# Design review of a nanobody against a cyanobacterial FkbM domain protein

The target was a methyltransferase FkbM domain-containing protein from Cyanophyceae, possibly a single domain of it: MVFDSTHCKAKTGLIKETPNGTDWYIYKSKADSLQVEVIFDIGANIGQTAIKFAQSFPQAKIFSFEPVTATFKQLKENTKNLSGISCFQIGLGSESGKYDIFLKSNSQCNSFVFDANNCISNASEEVIIKTVAEFCQENNIQKIDILKTDTEGFDLQVIQGAEALLKKNQVLFILSEVGFNPSDALHTNFFKLKSYLDTFNFEFLGFYDFGYSRKGSLKYCNALFHNRCFIQNT

The starting binder was a nanobody (VHH): QVQLQESGGGLVQPGGSLRLSCAASGFTISDYYMSWVRQAPGEGREWVSSISPEIGITYYADSVKGRFTIARDNVKNTLYLLMDSLKSDDTAVYYCARSQPLGIVDSWGQGTQVTVSS

A model of the two together, with the target as the first chain:
Amino acid sequence: MVFDSTHCKAKTGLIKETPNGTDWYIYKSKADSLQVEVIFDIGANIGQTAIKFAQSFPQAKIFSFEPVTATFKQLKENTKNLSGISCFQIGLGSESGKYDIFLKSNSQCNSFVFDANNCISNASEEVIIKTVAEFCQENNIQKIDILKTDTEGFDLQVIQGAEALLKKNQVLFILSEVGFNPSDALHTNFFKLKSYLDTFNFEFLGFYDFGYSRKGSLKYCNALFHNRCFIQNT
Amino acid sequence: QVQLQESGGGLVQPGGSLRLSCAASGFTISDYYMSWVRQAPGEGREWVSSISPEIGITYYADSVKGRFTIARDNVKNTLYLLMDSLKSDDTAVYYCARSQPLGIVDSWGQGTQVTVSS
Repeated sequence: MVFDSTHCKAKTGLIKETPNGTDWYIYKSKADSLQVEVIFDIGANIGQTAIKFAQSFPQAKIFSFEPVTATFKQLKENTKNLSGISCFQIGLGSESGKYDIFLKSNSQCNSFVFDANNCISNASEEVIIKTVAEFCQENNIQKIDILKTDTEGFDLQVIQGAEALLKKNQVLFILSEVGFNPSDALHTNFFKLKSYLDTFNFEFLGFYDFGYSRKGSLKYCNALFHNRCFIQNT
Repeated sequence: QVQLQESGGGLVQPGGSLRLSCAASGFTISDYYMSWVRQAPGEGREWVSSISPEIGITYYADSVKGRFTIARDNVKNTLYLLMDSLKSDDTAVYYCARSQPLGIVDSWGQGTQVTVSS
């Protein structure tokens, strides 16, 4: 089923799908109505999210992206028995190129954490970045049903690299980990991300999977965006 | 063209001070995370300090906290590292780096040698 490319369909009525503390329930409810076939798992880490997607959407093709060699090896090992998951040792961003990533001293992280003093190590690695649009063109991918980003502050750049698809309404859901404090180096700023997506046909659906500071303030969560004008056909 | 040129390194005795400079061209320094990264002989690169875009929040590795100060002059488009109470462990090549988000470096300077010896 396809949307009319000249008309955006608005949802009507109140929905009881604002579950406290979980994005999976809301996410799956929306996705089941639209047949999820293609999932991008950007910042795949060791595959924990990709595995959950495979369980929730057993017919979907999942493309997992992790540029760091040691983490990528774990991703492949953890997903080797799930034929719906394809793993790629690249990052996605706004411009293609080679970049250096500093690894965390106390964990295998791809960027700074909020407390940079405890997170940066002397280890760095050169990684390859492509854009989402470039990857889709090279792999003959026409649409993305779920674009999941968790890149510890690089999420806006990832989504900007999908601009060609965003303009053509070829991305249905965007799910990104966001923060709210301008000085938070670990999380993509929600207000900048929303401001960018507001220039396209996305509506903001809500926040899920909340992380709080010890003082009780909200530090990060997942933000879900839905394209009202999603187009699956030529 | 993004260019980063470090200067100000040299030989200094333990307890001494140095000021490193990084002249930036091809971009506005206050639009990016800017970092100092060092590499001691036979070791990997070690993050030293960073300053955030615009408001200029500063970050320091534990090994230099309280001894080093990162600063930015937006008029001269120049990054500084003021190093006090230098130790032999601070001997390294010091690099200026530009990051899109912090931790993802897209540009490096050539480096300047700092040698702390008695």

The site combined a target strand, Tyr99 to Phe102, with nearby surfaces around Ala116, Asn122, Phe154 and Ser183. The binder's CDR3 ran along that strand, with Gly103 and Val105 making backbone hydrogen bonds to target Phe102 and Asp100. Its framework residues Val37 and Trp108 also lay against target Phe102, while CDR2 reached target Ser183.

All structures and outcomes here came from computation, and none was measured. Numbering runs sequentially along each chain and follows no antibody scheme. Every substitution was made in the binder, starting from the best design so far, called the reference.

## 1. Gln100 to Glu and Gly103 to Leu

Gln100 only brushed target Ser94, Tyr99, Phe154 and Gln157, while Gly103 paired with the backbone of target Phe102. Changing them to Glu and Leu left the modelled interaction about the same, so the starting design remained the reference.

Leu103 kept the backbone bond and reached target Lys104, Ile120 and Leu186, while Glu100 stayed peripheral. The contacts did not explain why the added packing brought no gain.

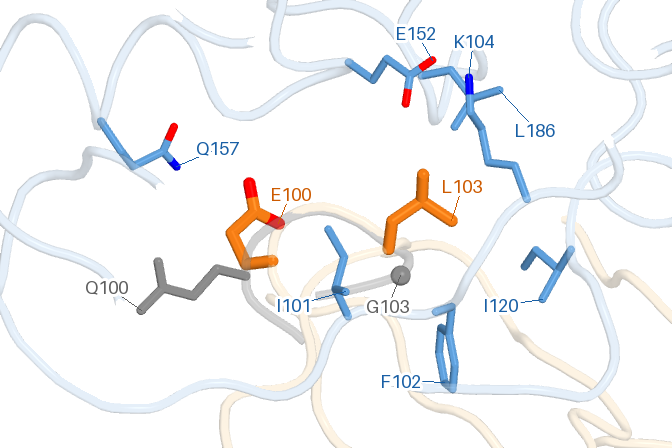
Gly103 to Leu and Gln100 to Glu near target Phe102, Ile120 and Gln157, with old side chains gray, new ones orange and target residues blue. Dashes in these pictures mark polar contacts in a single prediction; the description keeps to bonds found in a majority of the models.

## 2. Tyr33 to Trp, Leu102 to Tyr and Val105 to Gln

Tyr33 in CDR1 grazed target Ala185, Leu102 rested on target Phe112, and Val105 lay against target Phe102. With Trp, Tyr and Gln in their places, the design was expected to be a weaker binder.

It could not be placed reliably on the target. Larger rings may have crowded the interface, or polar Gln105 may have been a poor neighbor for target Phe102.

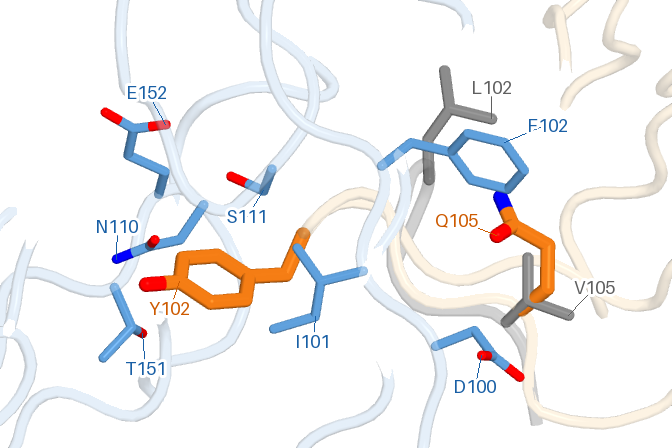
Leu102 to Tyr and Val105 to Gln, overlaid on the reference pose near target Asp100, Ile101 and Phe102.

## 3. Gly103 to Asn and Ile104 to Arg

Gly103 offered the target strand only its backbone, and Ile104 sat among target Tyr99, Ile101 and Phe154. The modelled interaction got stronger with Asn and Arg, and this design became the reference.

Asn103 preserved the strand pairing, added a hydrogen bond to the backbone of target Phe102, and nestled against that residue and target Ile120. Arg104 still met target Ile101 and Phe154. The pose shifted, giving binder Arg45 a salt bridge to target Asp100 but costing binder Tyr59 its hydrogen bond to target Ser183. Either substitution, or the shift they produced together, could have accounted for the gain.

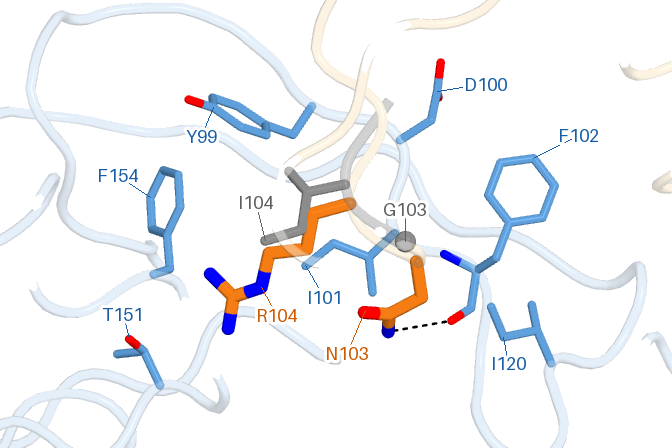
Gly103 to Asn and Ile104 to Arg beside target Ile101, Phe102, Ile120 and Phe154.

## 4. Gln100 to Asp and Arg104 to Gln

Gln100 skimmed target Gly153, Phe154 and Gln157, and Arg104 lay across target Ile101 and Phe154. Substituting Asp and Gln made the modelled interaction much weaker.

No dependable pose emerged. Gln has a shorter hydrocarbon stem than Arg and may have covered the hydrophobic patch less well, although the new charge at 100 could also have mattered.

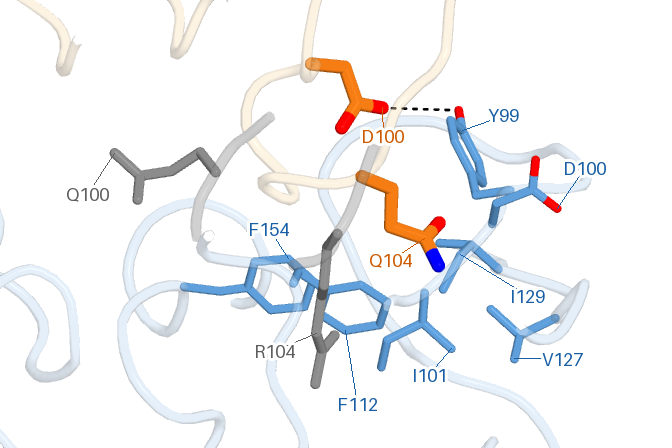
Arg104 to Gln and Gln100 to Asp, with target Tyr99, Ile101 and Phe154.

## 5. Tyr33 to Phe and Pro101 to Arg

In the reference, Tyr33 touched target Ala185 and Pro101 fitted against target Gly153 and Phe154. The variant with Phe and Arg was expected to be a far weaker binder.

Its placement was uncertain. A long, charged Arg may not have fitted where compact Pro had been, but the loss of the Tyr33 hydroxyl could not be excluded as a cause.

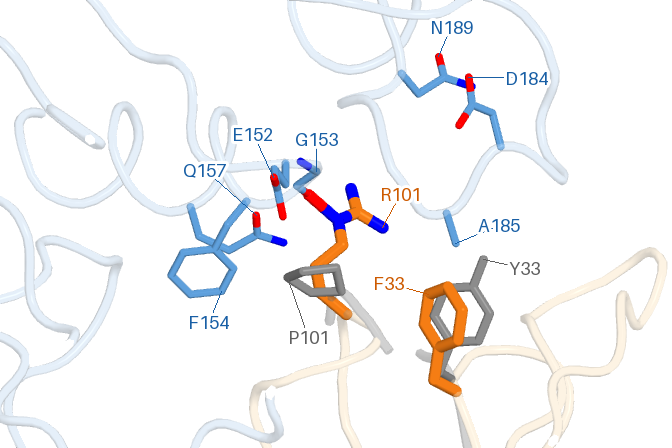
Pro101 to Arg and Tyr33 to Phe near target Gly153, Phe154 and Ala185.

## 6. Ile55 to Gln and Asn103 to Ser

Ile55 in CDR2 leaned on target Pro182 and Ser183, while Asn103 bonded to target Phe102 and touched target Ile120. With Gln and Ser, the modelled interaction got far weaker.

The prediction gave no trustworthy arrangement. Ser may have been too short to reach target Ile120, and Gln put a polar amide where a hydrophobic side chain had met a proline ring.

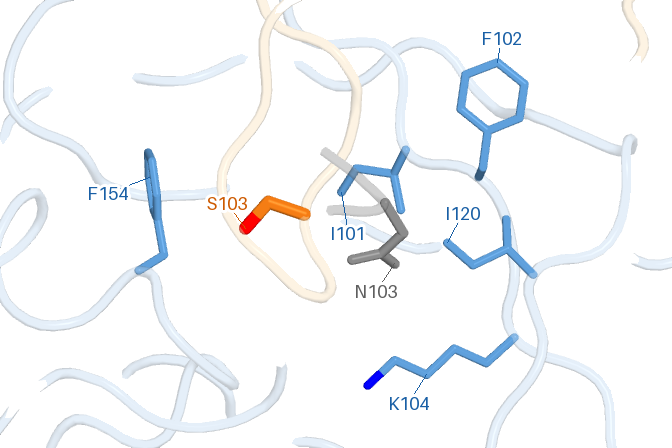
Asn103 to Ser, superimposed on the reference pose beside target Phe102 and Ile120.

## 7. Tyr33 to Val and Ser50 to Tyr

Tyr33 contacted target Ala185, and Ser50 in CDR2 sat against target Phe112. Exchanging them for Val and Tyr gave what was expected to be a much weaker binder.

Without a reliable pose, the cause stayed open. The pair removed a ring from one contact and added one at another, possibly leaving both a gap and a clash.

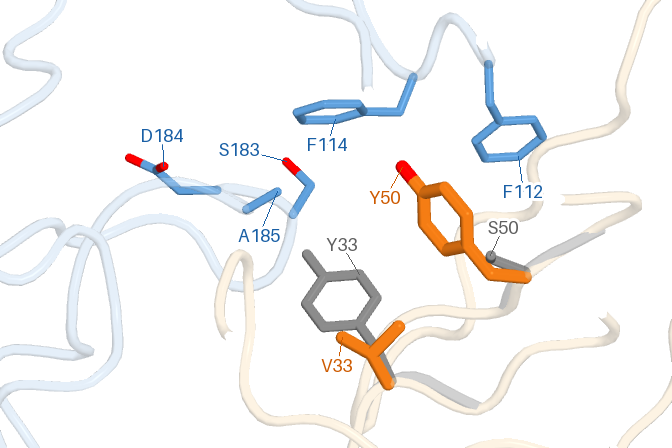
Ser50 to Tyr and Tyr33 to Val, laid onto the reference pose near target Phe112, Phe114 and Ala185.

## 8. Tyr59 to Arg and Gln100 to Asp

Tyr59 in CDR2 lay against target Phe112 and Phe114, whereas Gln100 had only glancing contacts around target Phe154. The modelled interaction became much weaker with Arg and Asp.

The binder found no convincing position. Both substitutions brought charge near aromatic surfaces, where the cost of shedding water may have gone unrepaid.

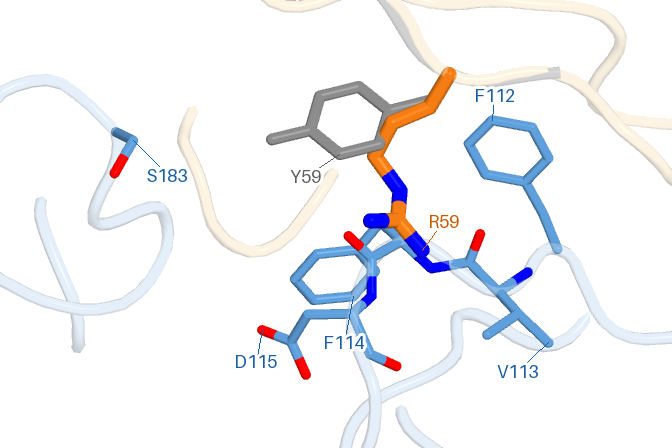
Tyr59 to Arg, overlaid on the reference pose near target Phe112, Phe114 and Ser183.

## 9. Ile57 to Ala, Pro101 to Gly and Arg104 to Ile

Ile57 in CDR2 touched target Ser183, Pro101 met target Gly153 and Phe154, and Arg104 covered target Ile101 and Phe154. Together, Ala, Gly and Ile made the modelled interaction weaker.

Ala57 still reached target Ser183 and Ile104 regained target Tyr99, but Gly101 held no consistent contact. Binder Trp47, Ser50 and Tyr59 also left target Phe112. Lost packing and a more flexible CDR3 may have outweighed the recovered contacts.

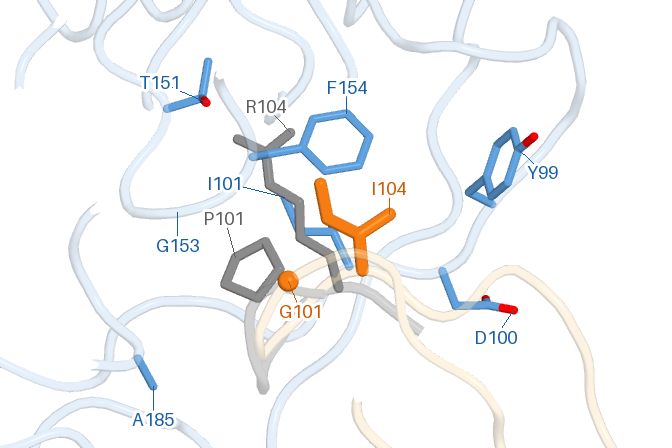
Arg104 to Ile and Pro101 to Gly, with target Tyr99, Ile101, Gly153 and Phe154.

## 10. Tyr33 to Thr and Ile57 to Pro

Tyr33 and Ile57 rested on the same target loop, at Ala185 and Ser183 respectively. A design carrying Thr and Pro was expected to be a far weaker binder.

Its pose was unresolved. Thr may have fallen short of the loop, and Pro, which lacks a backbone amide hydrogen, may have distorted CDR2.

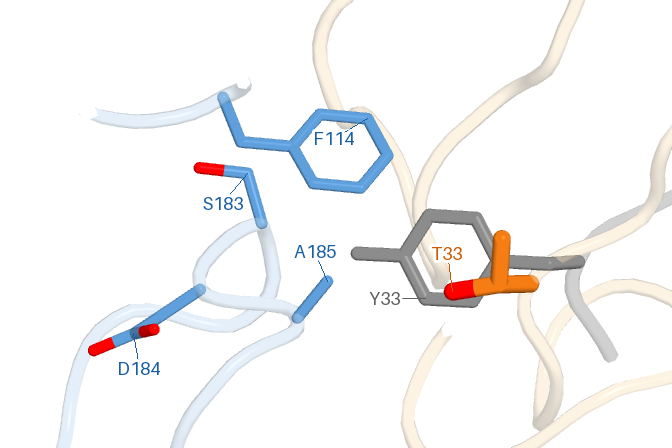
Tyr33 to Thr beside target Ser183, Asp184 and Ala185.

## 11. Gln100 to Pro, Pro101 to Ala and Arg104 to Leu

These CDR3 residues surrounded target Phe154, Gln100 only loosely, with Pro101 also touching target Gly153 and Arg104 touching target Ile101. With Pro, Ala and Leu, the modelled interaction got stronger, and all three joined Asn103 in the new reference.

Pro100 pressed against target Phe154 and Gln157, and its backbone hydrogen-bonded to the latter. Ala101 stayed on target Phe154, while Leu104 contacted target Tyr99, Ile101 and Phe154. Nonpolar side chains probably suited this patch, and moving the proline may have reshaped the loop, though the individual effects were not separated.

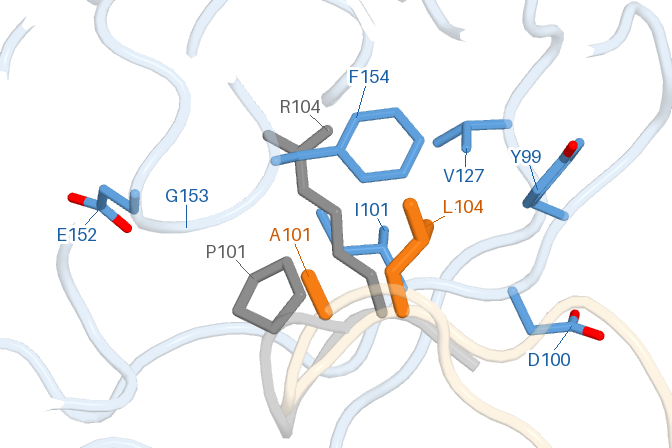
Arg104 to Leu and Pro101 to Ala near target Tyr99, Ile101 and Phe154.

## 12. Tyr33 to Arg and Leu102 to Trp

Tyr33 and Leu102 both touched target Ala185, and Leu102 also reached target Ile120. Replacing them with Arg and Trp left the modelled interaction far weaker.

Arg33 merely grazed target Asn117 and Ala185. Trp102 spread over target Lys104, Ala116, Ile120, Ala185 and Leu186, but binder Ile57 and Tyr59 lost contact with target Pro182 and Ala116 respectively. The bulky indole may have disturbed the neighboring fit, or Arg may have been a poor replacement for the Tyr33 ring.

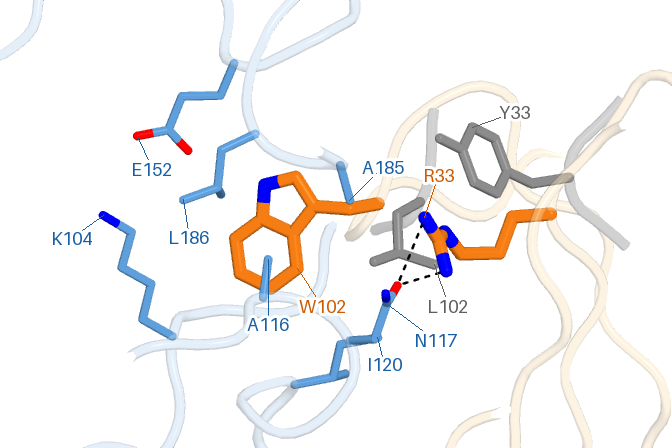
Leu102 to Trp and Tyr33 to Arg among target Asn117, Ile120, Ala185 and Leu186.

## 13. Tyr33 to Phe and Pro100 to Glu

Tyr33 lay on target Ala185, and Pro100 engaged target Phe154 and Gln157. The Phe and Glu variant was expected to be a weaker binder.

Phe33 preserved the contact with target Ala185. Glu100 stayed on target Phe154 but lost both the packing and the hydrogen bond at target Gln157. That loss was a plausible cause, although the missing hydroxyl at 33 remained a candidate.

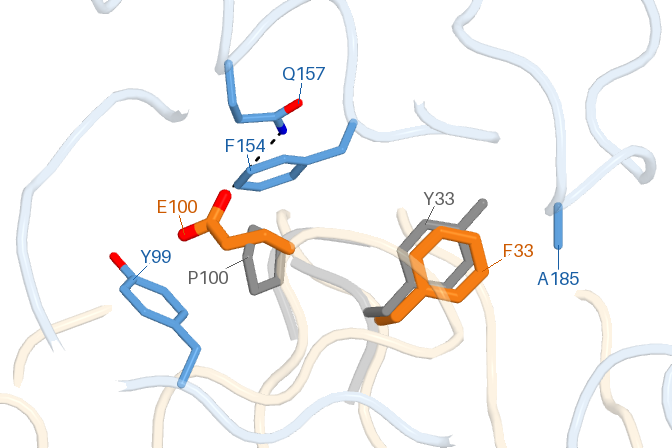
Pro100 to Glu and Tyr33 to Phe, with target Phe154, Gln157 and Ala185.

## 14. Ser99 to Ala and Asn103 to Phe

Ser99 in CDR3 had no lasting contact with the target, and Asn103 now offered only hydrogen bonds to the backbone of target Phe102. Ala and Phe made the modelled interaction stronger, and both were carried into the reference.

Phe103 retained the backbone pairing and set its ring against target Phe102, Ile120 and Leu186, while binder Leu102 let go of target Ile120. Filling this hydrophobic patch may have helped. However, Leu103 had reached much the same area in trial 1 without a gain, so ring shape, the surrounding loop or an indirect effect of Ala99 could have mattered.

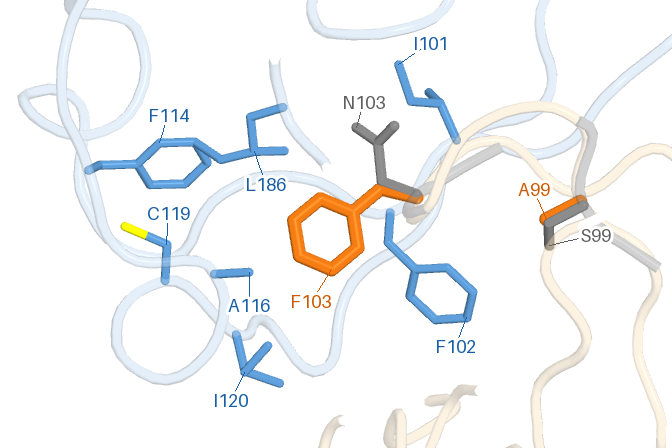
Asn103 to Phe and Ser99 to Ala, with target Phe102, Ile120 and Leu186.

## 15. Tyr33 to Val, Phe103 to Val and Asp106 to Trp

Tyr33 touched target Ala185, Phe103 spanned target Phe102, Ile120 and Leu186, and Asp106 in CDR3 adjoined target Tyr99. After the change to Val, Val and Trp, the modelled interaction got much weaker.

Val33 still met target Ala185, Val103 kept only the backbone bond, and Trp106 lay against target Gln157. The binder shifted, gaining framework contacts but losing the salt bridge from its Glu54 to target Lys192. The vacated patch and the displacement probably both contributed.

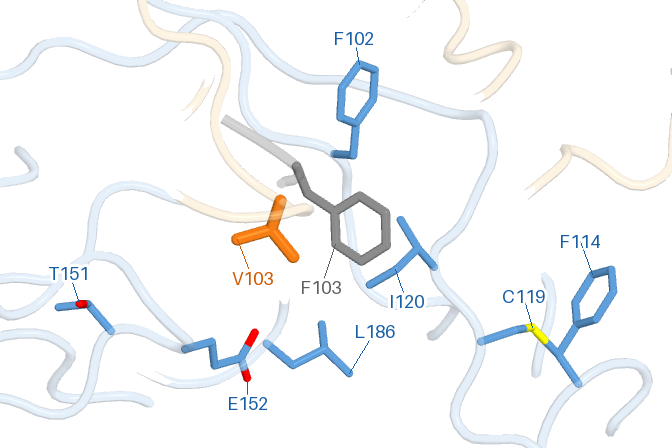
Phe103 to Val near target Phe102, Ile120 and Leu186.

## 16. Tyr59 to Ile and Pro100 to Gln

In this reference, Tyr59 hydrogen-bonded to the backbone of target Ser183 and touched target Ala185, while Pro100 sat on target Phe154. With Ile and Gln, the design was expected to be a weaker binder.

Ile59, lacking a hydroxyl, lost the bond and only skimmed target Asn117 and Ala185. Binder Ile57 also left target Pro182. Gln100 contacted target Tyr99 and Phe154 and bonded through its backbone to target Gln157, apparently too little to offset the looser CDR2.

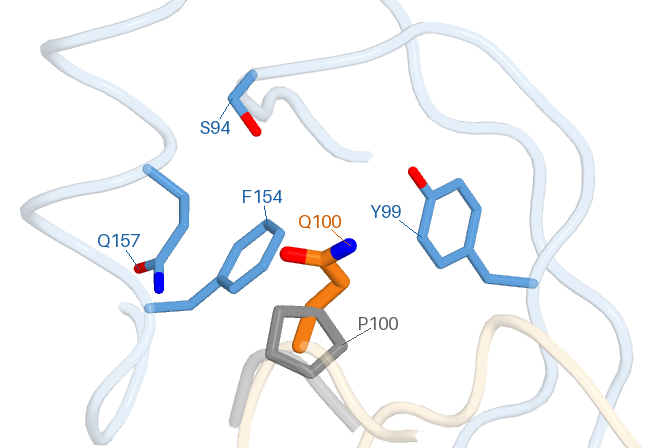
Pro100 to Gln beside target Tyr99, Phe154 and Gln157.

## 17. Tyr59 to Asn, Phe103 to Thr and Val105 to Lys

Tyr59 held the target loop at Ser183 and Ala185, while Phe103 and Val105 paired with the target strand and both touched its Phe102. The modelled interaction got far weaker with Asn, Thr and Lys.

No credible pose was obtained. Placing polar or charged groups at these largely nonpolar contacts probably removed important packing.

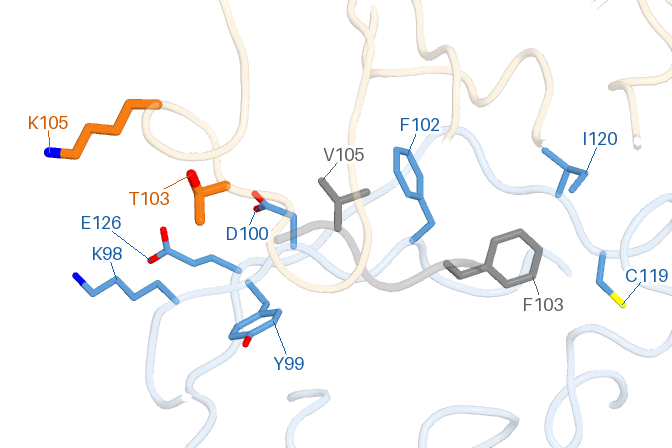
Phe103 to Thr and Val105 to Lys, superimposed on the reference pose near target Asp100, Phe102 and Ile120.

## The resulting design and what the target favored

The best design came from trial 14: QVQLQESGGGLVQPGGSLRLSCAASGFTISDYYMSWVRQAPGEGREWVSSISPEIGITYYADSVKGRFTIARDNVKNTLYLLMDSLKSDDTAVYYCARAPALFLVDSWGQGTQVTVSS

It differed from the start by Ser99 to Ala, Gln100 to Pro, Pro101 to Ala, Gly103 to Phe and Ile104 to Leu, all in CDR3. It was expected to be a far stronger binder than the start, though its interface was predicted with only moderate confidence.

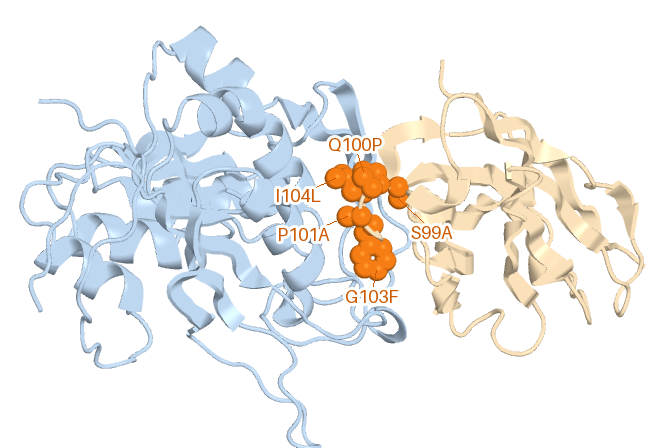
The whole final complex, with the target pale blue, the binder pale orange and side chains that differ from the start as orange spheres.

The predictions favored a CDR3 that paired with target Phe102 and Asp100 through the backbone of binder positions 103 and 105, with nonpolar side chains around that pairing. The best arrangement put an aromatic ring at 103 against target Phe102, Ile120 and Leu186, and Leu at 104 against target Tyr99, Ile101 and Phe154. It kept Val at 105 and placed compact residues at 100 and 101 beside target Phe154. Binder Val37, Arg45 and Trp108 gathered around target Phe102. Binder Tyr33, Ile55, Ile57, Tyr59 and Leu102 held the target loop from Pro182 to Ala185, and binder Glu54 paired with target Lys192.

The predictions disfavored every variant that replaced binder Tyr33 or Tyr59, put a large ring at 102, placed Ser, Thr or Val at 103, or made 105 polar. Acidic residues at 100 never accompanied a gain, and extra contacts alone did not ensure one. Because substitutions were always tried in groups, each of these preferences remained an inference about the individual position.